# Side-chain replacements in a minibinder for ribosomal protein bS6

The surface this binder covers on bS6, a protein of the bacterial small ribosomal subunit, is the face of a sheet, flanked by a loop and a helix. The binder has 77 residues, and its second helix lies across that sheet. Every structure and outcome here is computed, and none is measured.

Target: MKTNYYEHLFIVNAVIDDEEIKATVAKYVDMLKENGCEIDEINEWGIQRLAYEIDGKRSGYYVNLYFTAAGEFIEKLERTERIDDNIMRFMTVKYDNKMKRHRELQKKGAVPEVFPEVEEETEGGSDD

Starting binder: NSREYRENYMISMYRNLRKQYAPFFVVRLNYMLKYAILSEEERRLIEEIKEILMQKNFDKEKVKEIIEKLIKVIREQ

Structure prediction before any mutation:
């Protein structure tokens, strides 16, 4: 089975409580695990202001995933997210060899790691 | 933010430019504006792209034109 390296981003509805946000994130992480995906990184970027209003909301909870999976899994993942009322937006990027090499350099500290900050969010945790 | 990263990201954004993805693009552009070492021209073009992407009904062709110009500026530095 052919596998590819993916970056997957999704935005969780931020008006639900923290427990439901955490449960939603866990749902998709568990889905990756249950479908044999090799998870590289799970990055919760937290609450961010949206570029424009979506479904009456001006902010959302951003999550960034890096993993290896079969292409067929991506279709299942996106189908599930499309019908999930807690998912506002999602985006999948398939990495080619050049992008994978850049990731390897980043992980070894040769290229600074890039993490978004929420300029209008009160943050209890830290980015890296 | 390396020059190579910024160039590759701009190419990716150009190829995948859809209104529904703007929330993801804007977050990355904000990060570049805050943390990357940018020339005045790069900064100006990134700000212009960001402002257009924040419009719900933005002109995709206008954004693509600015991205093309930005890629050229990045390559020439």
């Amino acid at each position: 089975m052919k596998t590819n390296y993916y970056e997957h981003l999704f935005i969780v509805n931020a008006v639900i409580d923290d427990e439901e946000i955490k449960a939603t994130v866990a749902k998709y992480v568990d889905m990756l695990k249950e479908n044999g995906c090799e998870i590289d990184e799970i990055n919760e970027w937290g609450i961010q202001r949206l570029a424009y209003e979506i479904d009456g909301k001006r902010s959302g909870y951003y999550v960034n995933l890096y993993f290896t999976a079969a292409g067929e899994f991506i279709e299942k993942l996106e189908r599930t997210e499309r019908i999930d009322d807690n998912i506002m937006r999602f985006m999948t990027v398939k990495y080619d060899n050049k992008m994978k090499r850049h990731r390897e350099l980043q992980k070894k500290g040769a290229v600074p790691e890039v993490f978004p900050e929420v300029e209008e969010e009160t943050e209890g945790g830290s980015d890296d | 933010n390396s020059r190579e990263y910024r160039e590759n990201y701009m190419i990716s954004m150009y190829r995948n430019l859809r209104k529904q993805y703007a929330p993801f693009f804007v977050v990355r552009l904000n990060y570049m504006l805050k943390y990357a070492i940018l020339s005045e021209e790069e900064r100006r073009l990134i700000e212009e792209i960001k402002e257009i992407l924040m419009q719900k009904n933005f002109d995709k062709e206008k954004v693509k034109e600015i991205i093309e110009k930005l890629i050229k500026v990045i390559r020439e530095q």

Each mutant is made from, and compared with, the best design so far. Replacements are always in the binder.

## Tyrosine 21 to alanine, phenylalanine 24 to leucine, lysine 56 to glutamate

This mutant is far less likely to bind, by the model, and has no reliable pose. Originally Phe24 sits among the target's Leu9, Phe10, Ile11, Tyr62, Arg89, Phe90 and Met91, while Tyr21 rests on target Met91 and Lys56 on target Tyr52. Shrinking two aromatics plausibly strips away hydrophobic contact, though the charge reversal may contribute.

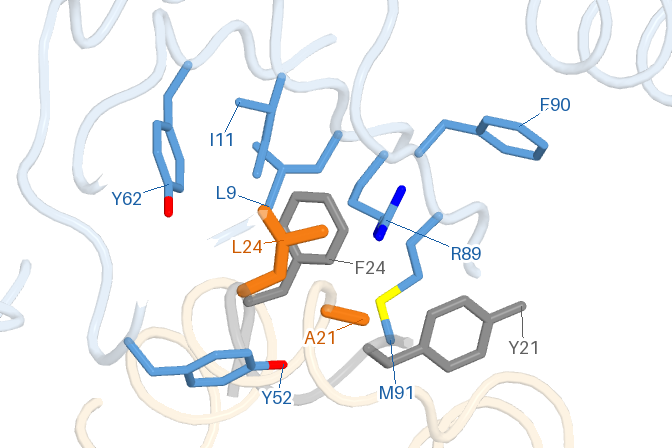
Replacements Leu24 and Ala21 (orange, old side chains gray) near target Leu9, Tyr62 and Met91 (blue). Throughout, dashed lines are the polar contacts of just the one model drawn; the discussion ignores those that don't recur across predictions.

## Lysine 19 to isoleucine, tyrosine 21 to leucine, phenylalanine 24 to isoleucine

Predicted affinity is much lower, with no dependable placement of the binder. Lys19 had hydrogen-bonded through its backbone to target Tyr52. The replacements are all hydrophobic, so greasiness alone seems insufficient where two flat rings once sat.

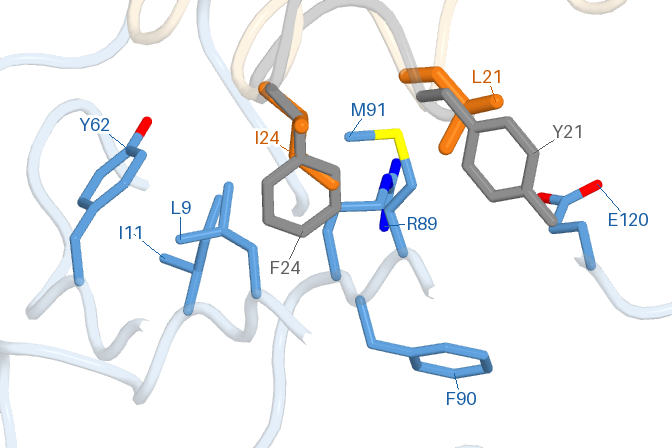
Ile24 and Leu21 near target Ile11, Tyr62 and Met91.

## Valine 26 to tryptophan, glutamate 40 to aspartate

The pair is expected to enhance affinity greatly and is carried forward. In the second helix, Val26 reached only target Ala51, whereas Trp26 spreads over Arg49, Leu50 and Ala51 as the pose shifts. Position 40 has no steady target contact either way, making the broad indole ring the likelier cause.

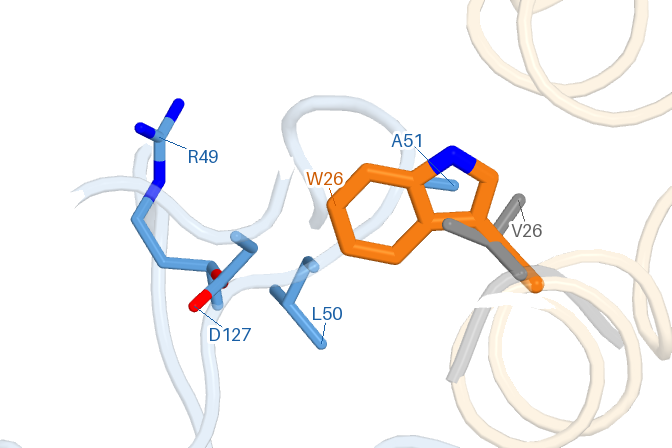
Trp26 beside target Arg49, Leu50 and Ala51.

## Glutamate 4 to arginine

Predicted affinity is essentially unchanged, so Glu4 stays. Both side chains merely graze target His102 from the first helix, which may explain why charge matters little here.

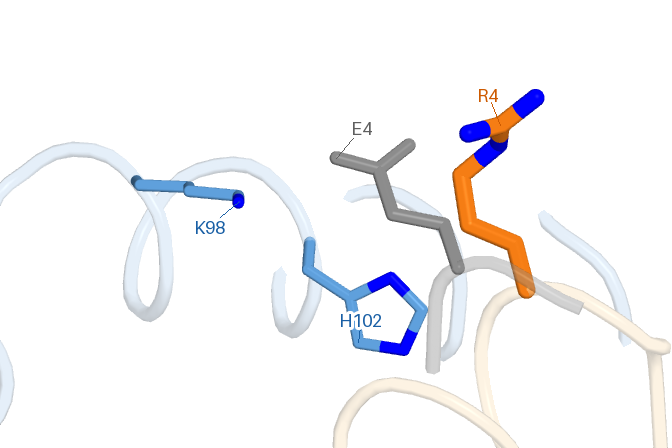
Arg4 near target Lys98 and His102.

## Phenylalanine 24 to tyrosine, tryptophan 26 to histidine

The predicted effect is strongly negative, and the model finds no convincing pose. Tyrosine brings a hydroxyl to Phe24's largely nonpolar site, and histidine offers less surface to target residues 49 to 51. Either could be responsible.

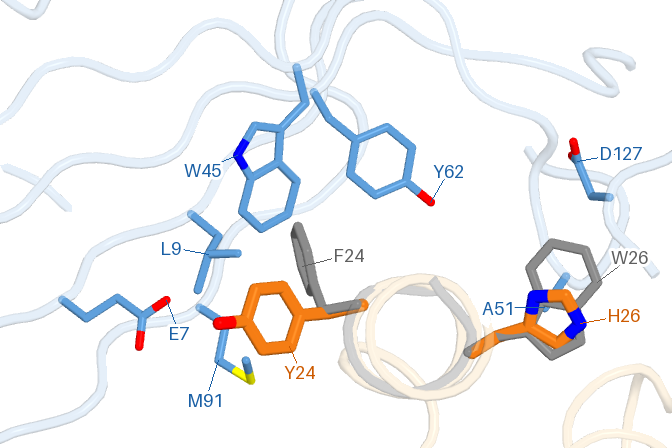
Tyr24 and His26, laid onto the earlier pose, near target Leu9, Ala51 and Tyr62.

## Phenylalanine 24 to tryptophan, valine 27 to isoleucine

These replacements are predicted to destabilize the complex, and the binder docks differently. Trp24 abandons the Phe24 site for target Val93, Tyr95 and Met99, hydrogen-bonding to Tyr95. Position 27 trades target Trp45, Tyr62 and Phe115 for Glu7 and Leu9. The larger side chains may not fit the original arrangement.

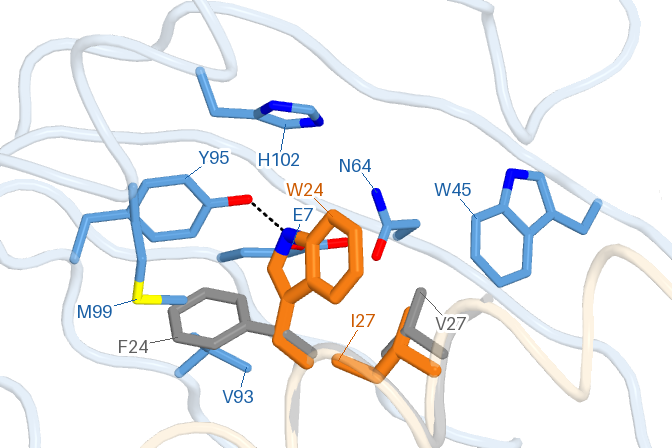
Trp24 and Ile27 near target Glu7, Val93, Tyr95 and Met99, with the old binder laid onto the new pose.

## Glutamine 20 to glutamate

Predicted affinity is higher, and this mutant becomes the best design so far. Position 20 keeps its backbone hydrogen bond to target Arg89, while binder Tyr31 loses contact with target Pro116. A negative charge near the arginine may help, although no salt bridge appears.

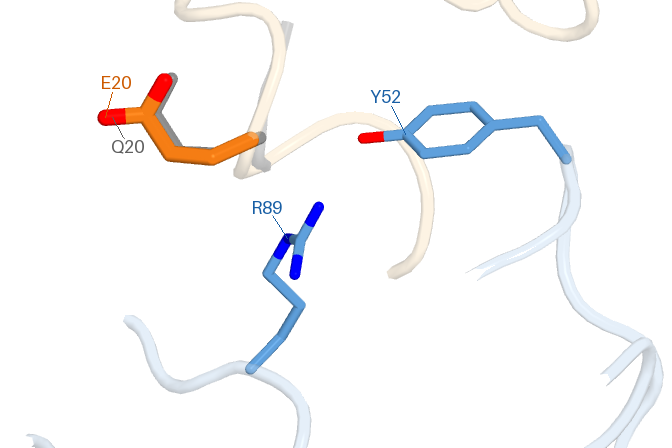
Glu20 near target Tyr52 and Arg89.

## Proline 23 to alanine

Alanine here is expected to reduce affinity sharply. Pro23 lies against target Tyr52 and makes a backbone hydrogen bond to Tyr62; Ala23 only brushes Ile11, Leu50, Ala51 and Tyr62. The pose shifts, binder Ala22 meets Tyr52, and binder Arg28 leaves target Phe115. Proline's rigid ring probably helps seat the helix.

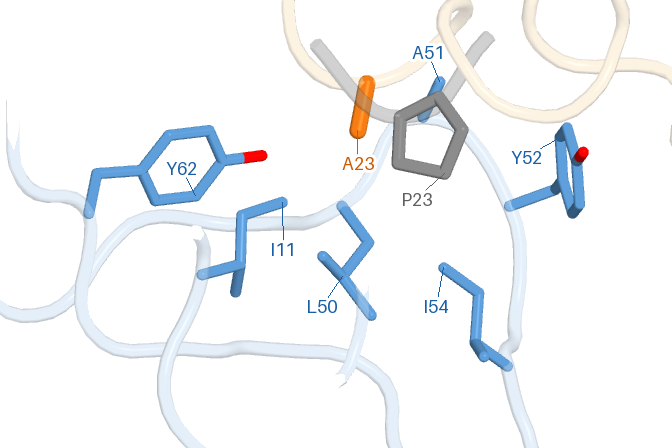
Ala23 among target Ile11, Ala51, Tyr52 and Tyr62.

## Asparagine 8 to leucine, asparagine 16 to tyrosine, lysine 19 to proline

The predicted effect is positive, and all three are kept. Asn8 had only skimmed target Lys98, but Leu8 nestles against Lys98 and His102. Tyr16, replacing a residue with no steady contact, rests on target Val93 and hydrogen-bonds to the Lys94 backbone. Pro19 preserves the backbone bond to target Tyr52. A better-anchored first helix is a plausible explanation, though no replacement is tested alone.

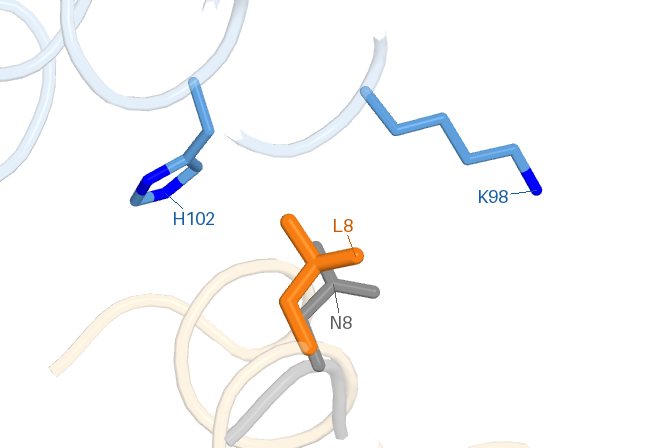
Leu8 against target Lys98 and His102.

## Glutamate 20 to aspartate

By the model, this mutant is less likely to bind. Asp20 loses the backbone bond to target Arg89 and scarcely reaches it or Tyr52, although binder Tyr31 gains packing and a hydrogen bond at target Glu113. The charge is unchanged, so length or backbone geometry seems to matter too.

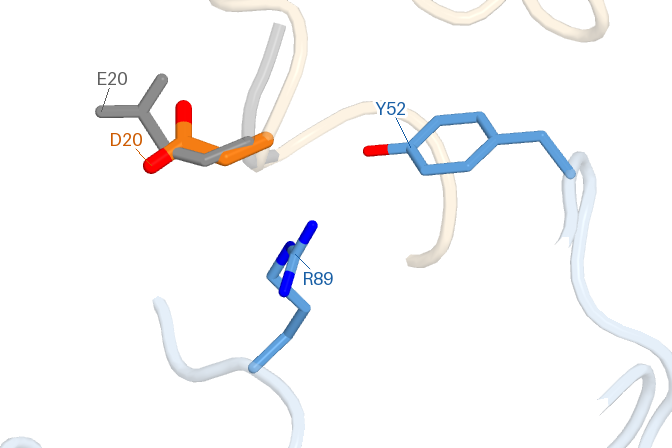
Asp20 near target Tyr52 and Arg89.

## Tyrosine 31 to isoleucine

Predicted affinity is far lower. In the best design so far, Tyr31 reaches from the second helix across target Val114, Phe115 and Pro116; Ile31 retains only Phe115. New contacts, binder Tyr5 with target Gln106 and a salt bridge from binder Arg15 to target Asp96, do not compensate. A broad ring apparently covers this stretch better.

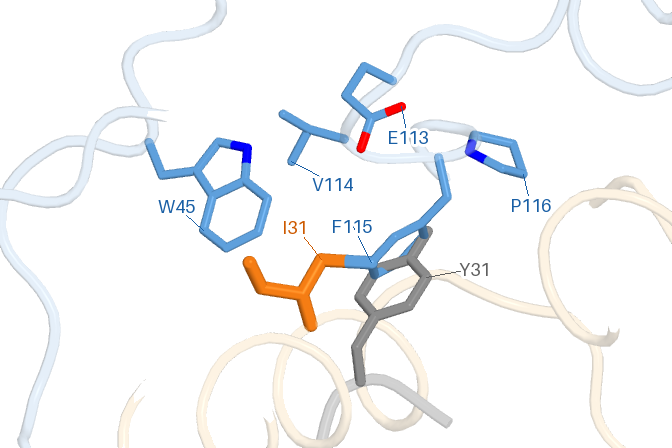
Ile31 near target Val114, Phe115 and Pro116.

## Glutamate 20 to arginine, leucine 53 to glutamate

Together these are predicted to destabilize the complex severely, leaving its pose uncertain. Arg20 may repel target Arg89, Glu20's former partner. Leu53 had little contact with target Ala51 and Tyr52, but a charge there could disturb the binder's third helix.

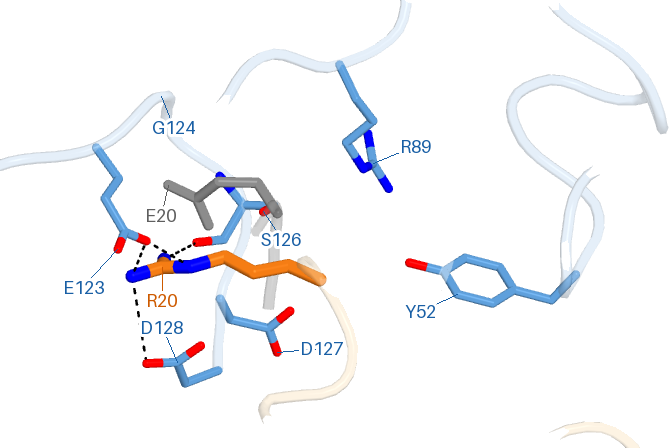
Arg20 near target Tyr52 and Arg89.

## Tyrosine 5 to leucine, tyrosine 16 to arginine, lysine 72 to glutamate

This combination is expected to reduce affinity. Leu5 keeps Tyr5's partners, target His102 and Val114, and position 72 stays clear of the interface. Arg16 still meets target Val93 but lacks the hydrogen bond to Lys94, the most visible loss and a possible cause.

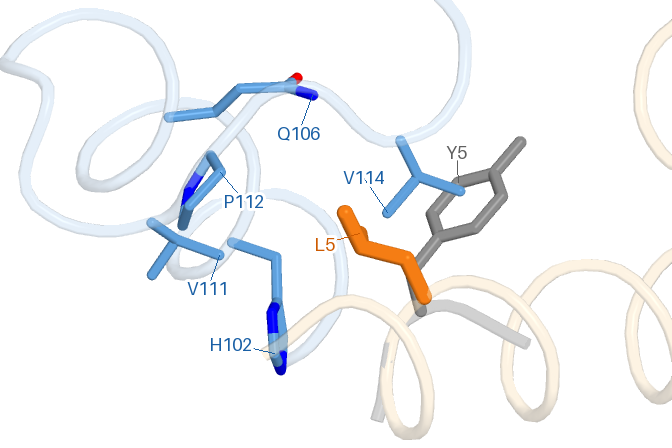
Leu5 near target His102 and Val114.

## Proline 19 to tyrosine, tyrosine 21 to methionine

The model rates this mutant much less likely to bind and cannot place it with confidence. Pro19 had bonded to target Tyr52, and Tyr21 had covered Met91. Swapping a rigid residue for a bulky one, and a ring for a flexible chain, may unsettle the start of the second helix.

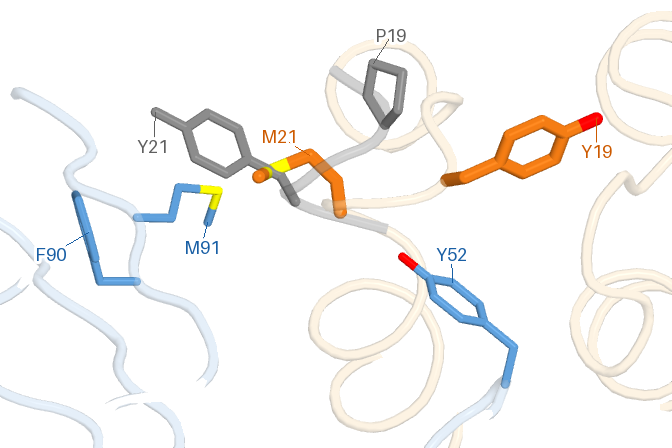
Met21 and Tyr19 near target Tyr52, Phe90 and Met91.

## Proline 23 to leucine, methionine 54 to glutamine, lysine 56 to glutamate

The predicted effect is heavily negative, and no trustworthy pose emerges. All three original residues touch one target loop: Pro23 and Lys56 at Tyr52, Met54 at Ala51. Losing proline was already costly with alanine, but the two polar replacements may add to the damage.

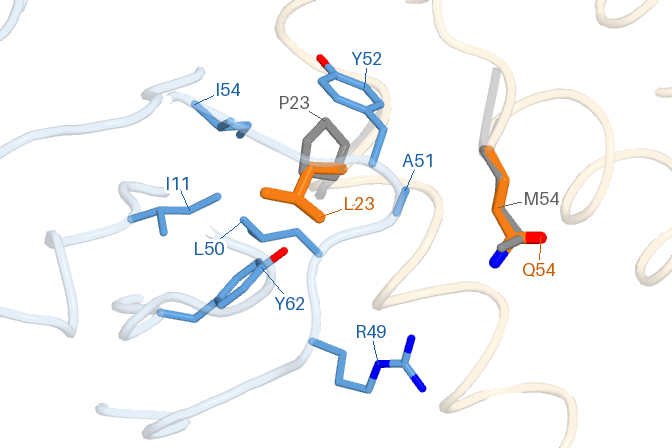
Leu23 and Gln54, laid onto the earlier pose, near target Ala51, Tyr52 and Tyr62.

## Lysine 56 to glycine

Predicted affinity is much lower with this single loop replacement. Lys56 leans on target Tyr52, which Gly56 hardly reaches. Binder Met54 also loses target Ala51, and binder Glu4 loses His102. Lysine's long carbon chain probably supplies packing, and glycine may also loosen the loop.

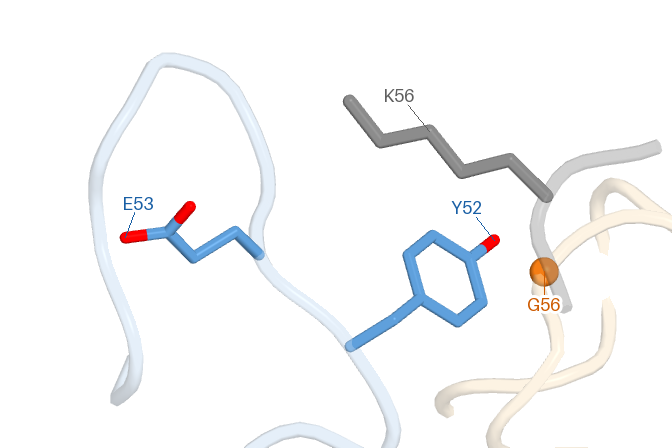
Gly56 near target Tyr52 and Glu53.

## Tyrosine 16 to phenylalanine, proline 19 to leucine

This pair is expected to reduce affinity substantially. Phe16 holds neither target Val93 nor Lys94, while Leu19 keeps the backbone bond to Tyr52. That points toward the missing hydroxyl, although losing proline's rigidity may also count.

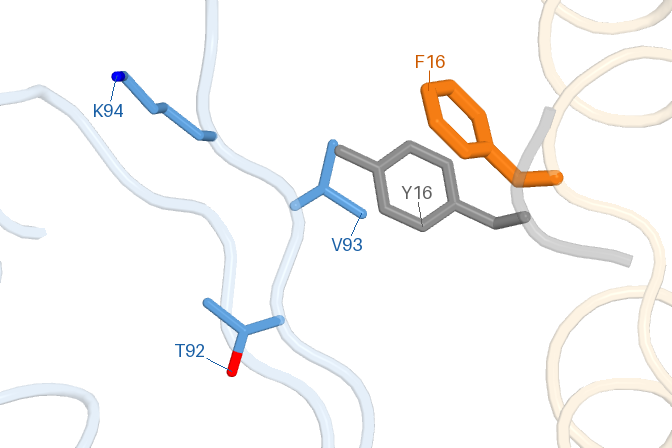
Phe16 near target Thr92, Val93 and Lys94.

## The best design and what bS6 wants

The best design carries Leu8, Tyr16, Pro19, Glu20, Trp26 and Asp40. Its predicted affinity is far higher than the starting binder's, and its modelled interface is confident.

Final binder: NSREYRELYMISMYRYLRPEYAPFFWVRLNYMLKYAILSDEERRLIEEIKEILMQKNFDKEKVKEIIEKLIKVIREQ

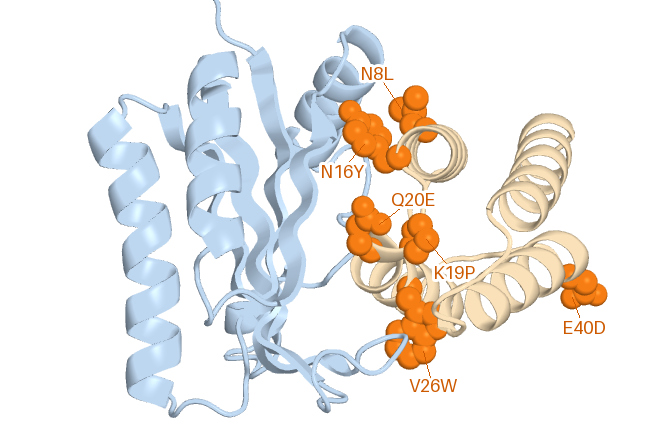
The whole final complex, with the target pale blue, the binder pale orange and side chains that differ from the start as orange spheres.

The predictions favor an aromatic-rich second helix. Phe24 occupies the central site on the sheet, Tyr21 and Phe25 cover target Met91, Trp26 spans target residues 49 to 51, and Tyr31 lies along 114 to 116. Binder Arg28 adds a salt bridge to target Glu7, though it is never varied.

Around target Ala51 and Tyr52, the model prefers rigid Pro23 and long-chained Lys56, accompanied by Pro19 and Met54. Near target Arg89, it prefers glutamate at position 20 to glutamine or aspartate. On the first helix, the favored combination has nonpolar Leu8 against the target's helix and Tyr16 hydrogen-bonding to its backbone, while position 4 tolerates either charge.

The clearest things to avoid are alanine at 23, isoleucine at 31, glycine at 56 and aspartate at 20, each predicted to hurt on its own. Every mutant that replaces Phe24, Tyr21 or Tyr16 also fares worse in the model, but always alongside other replacements, so the case for keeping each is less direct.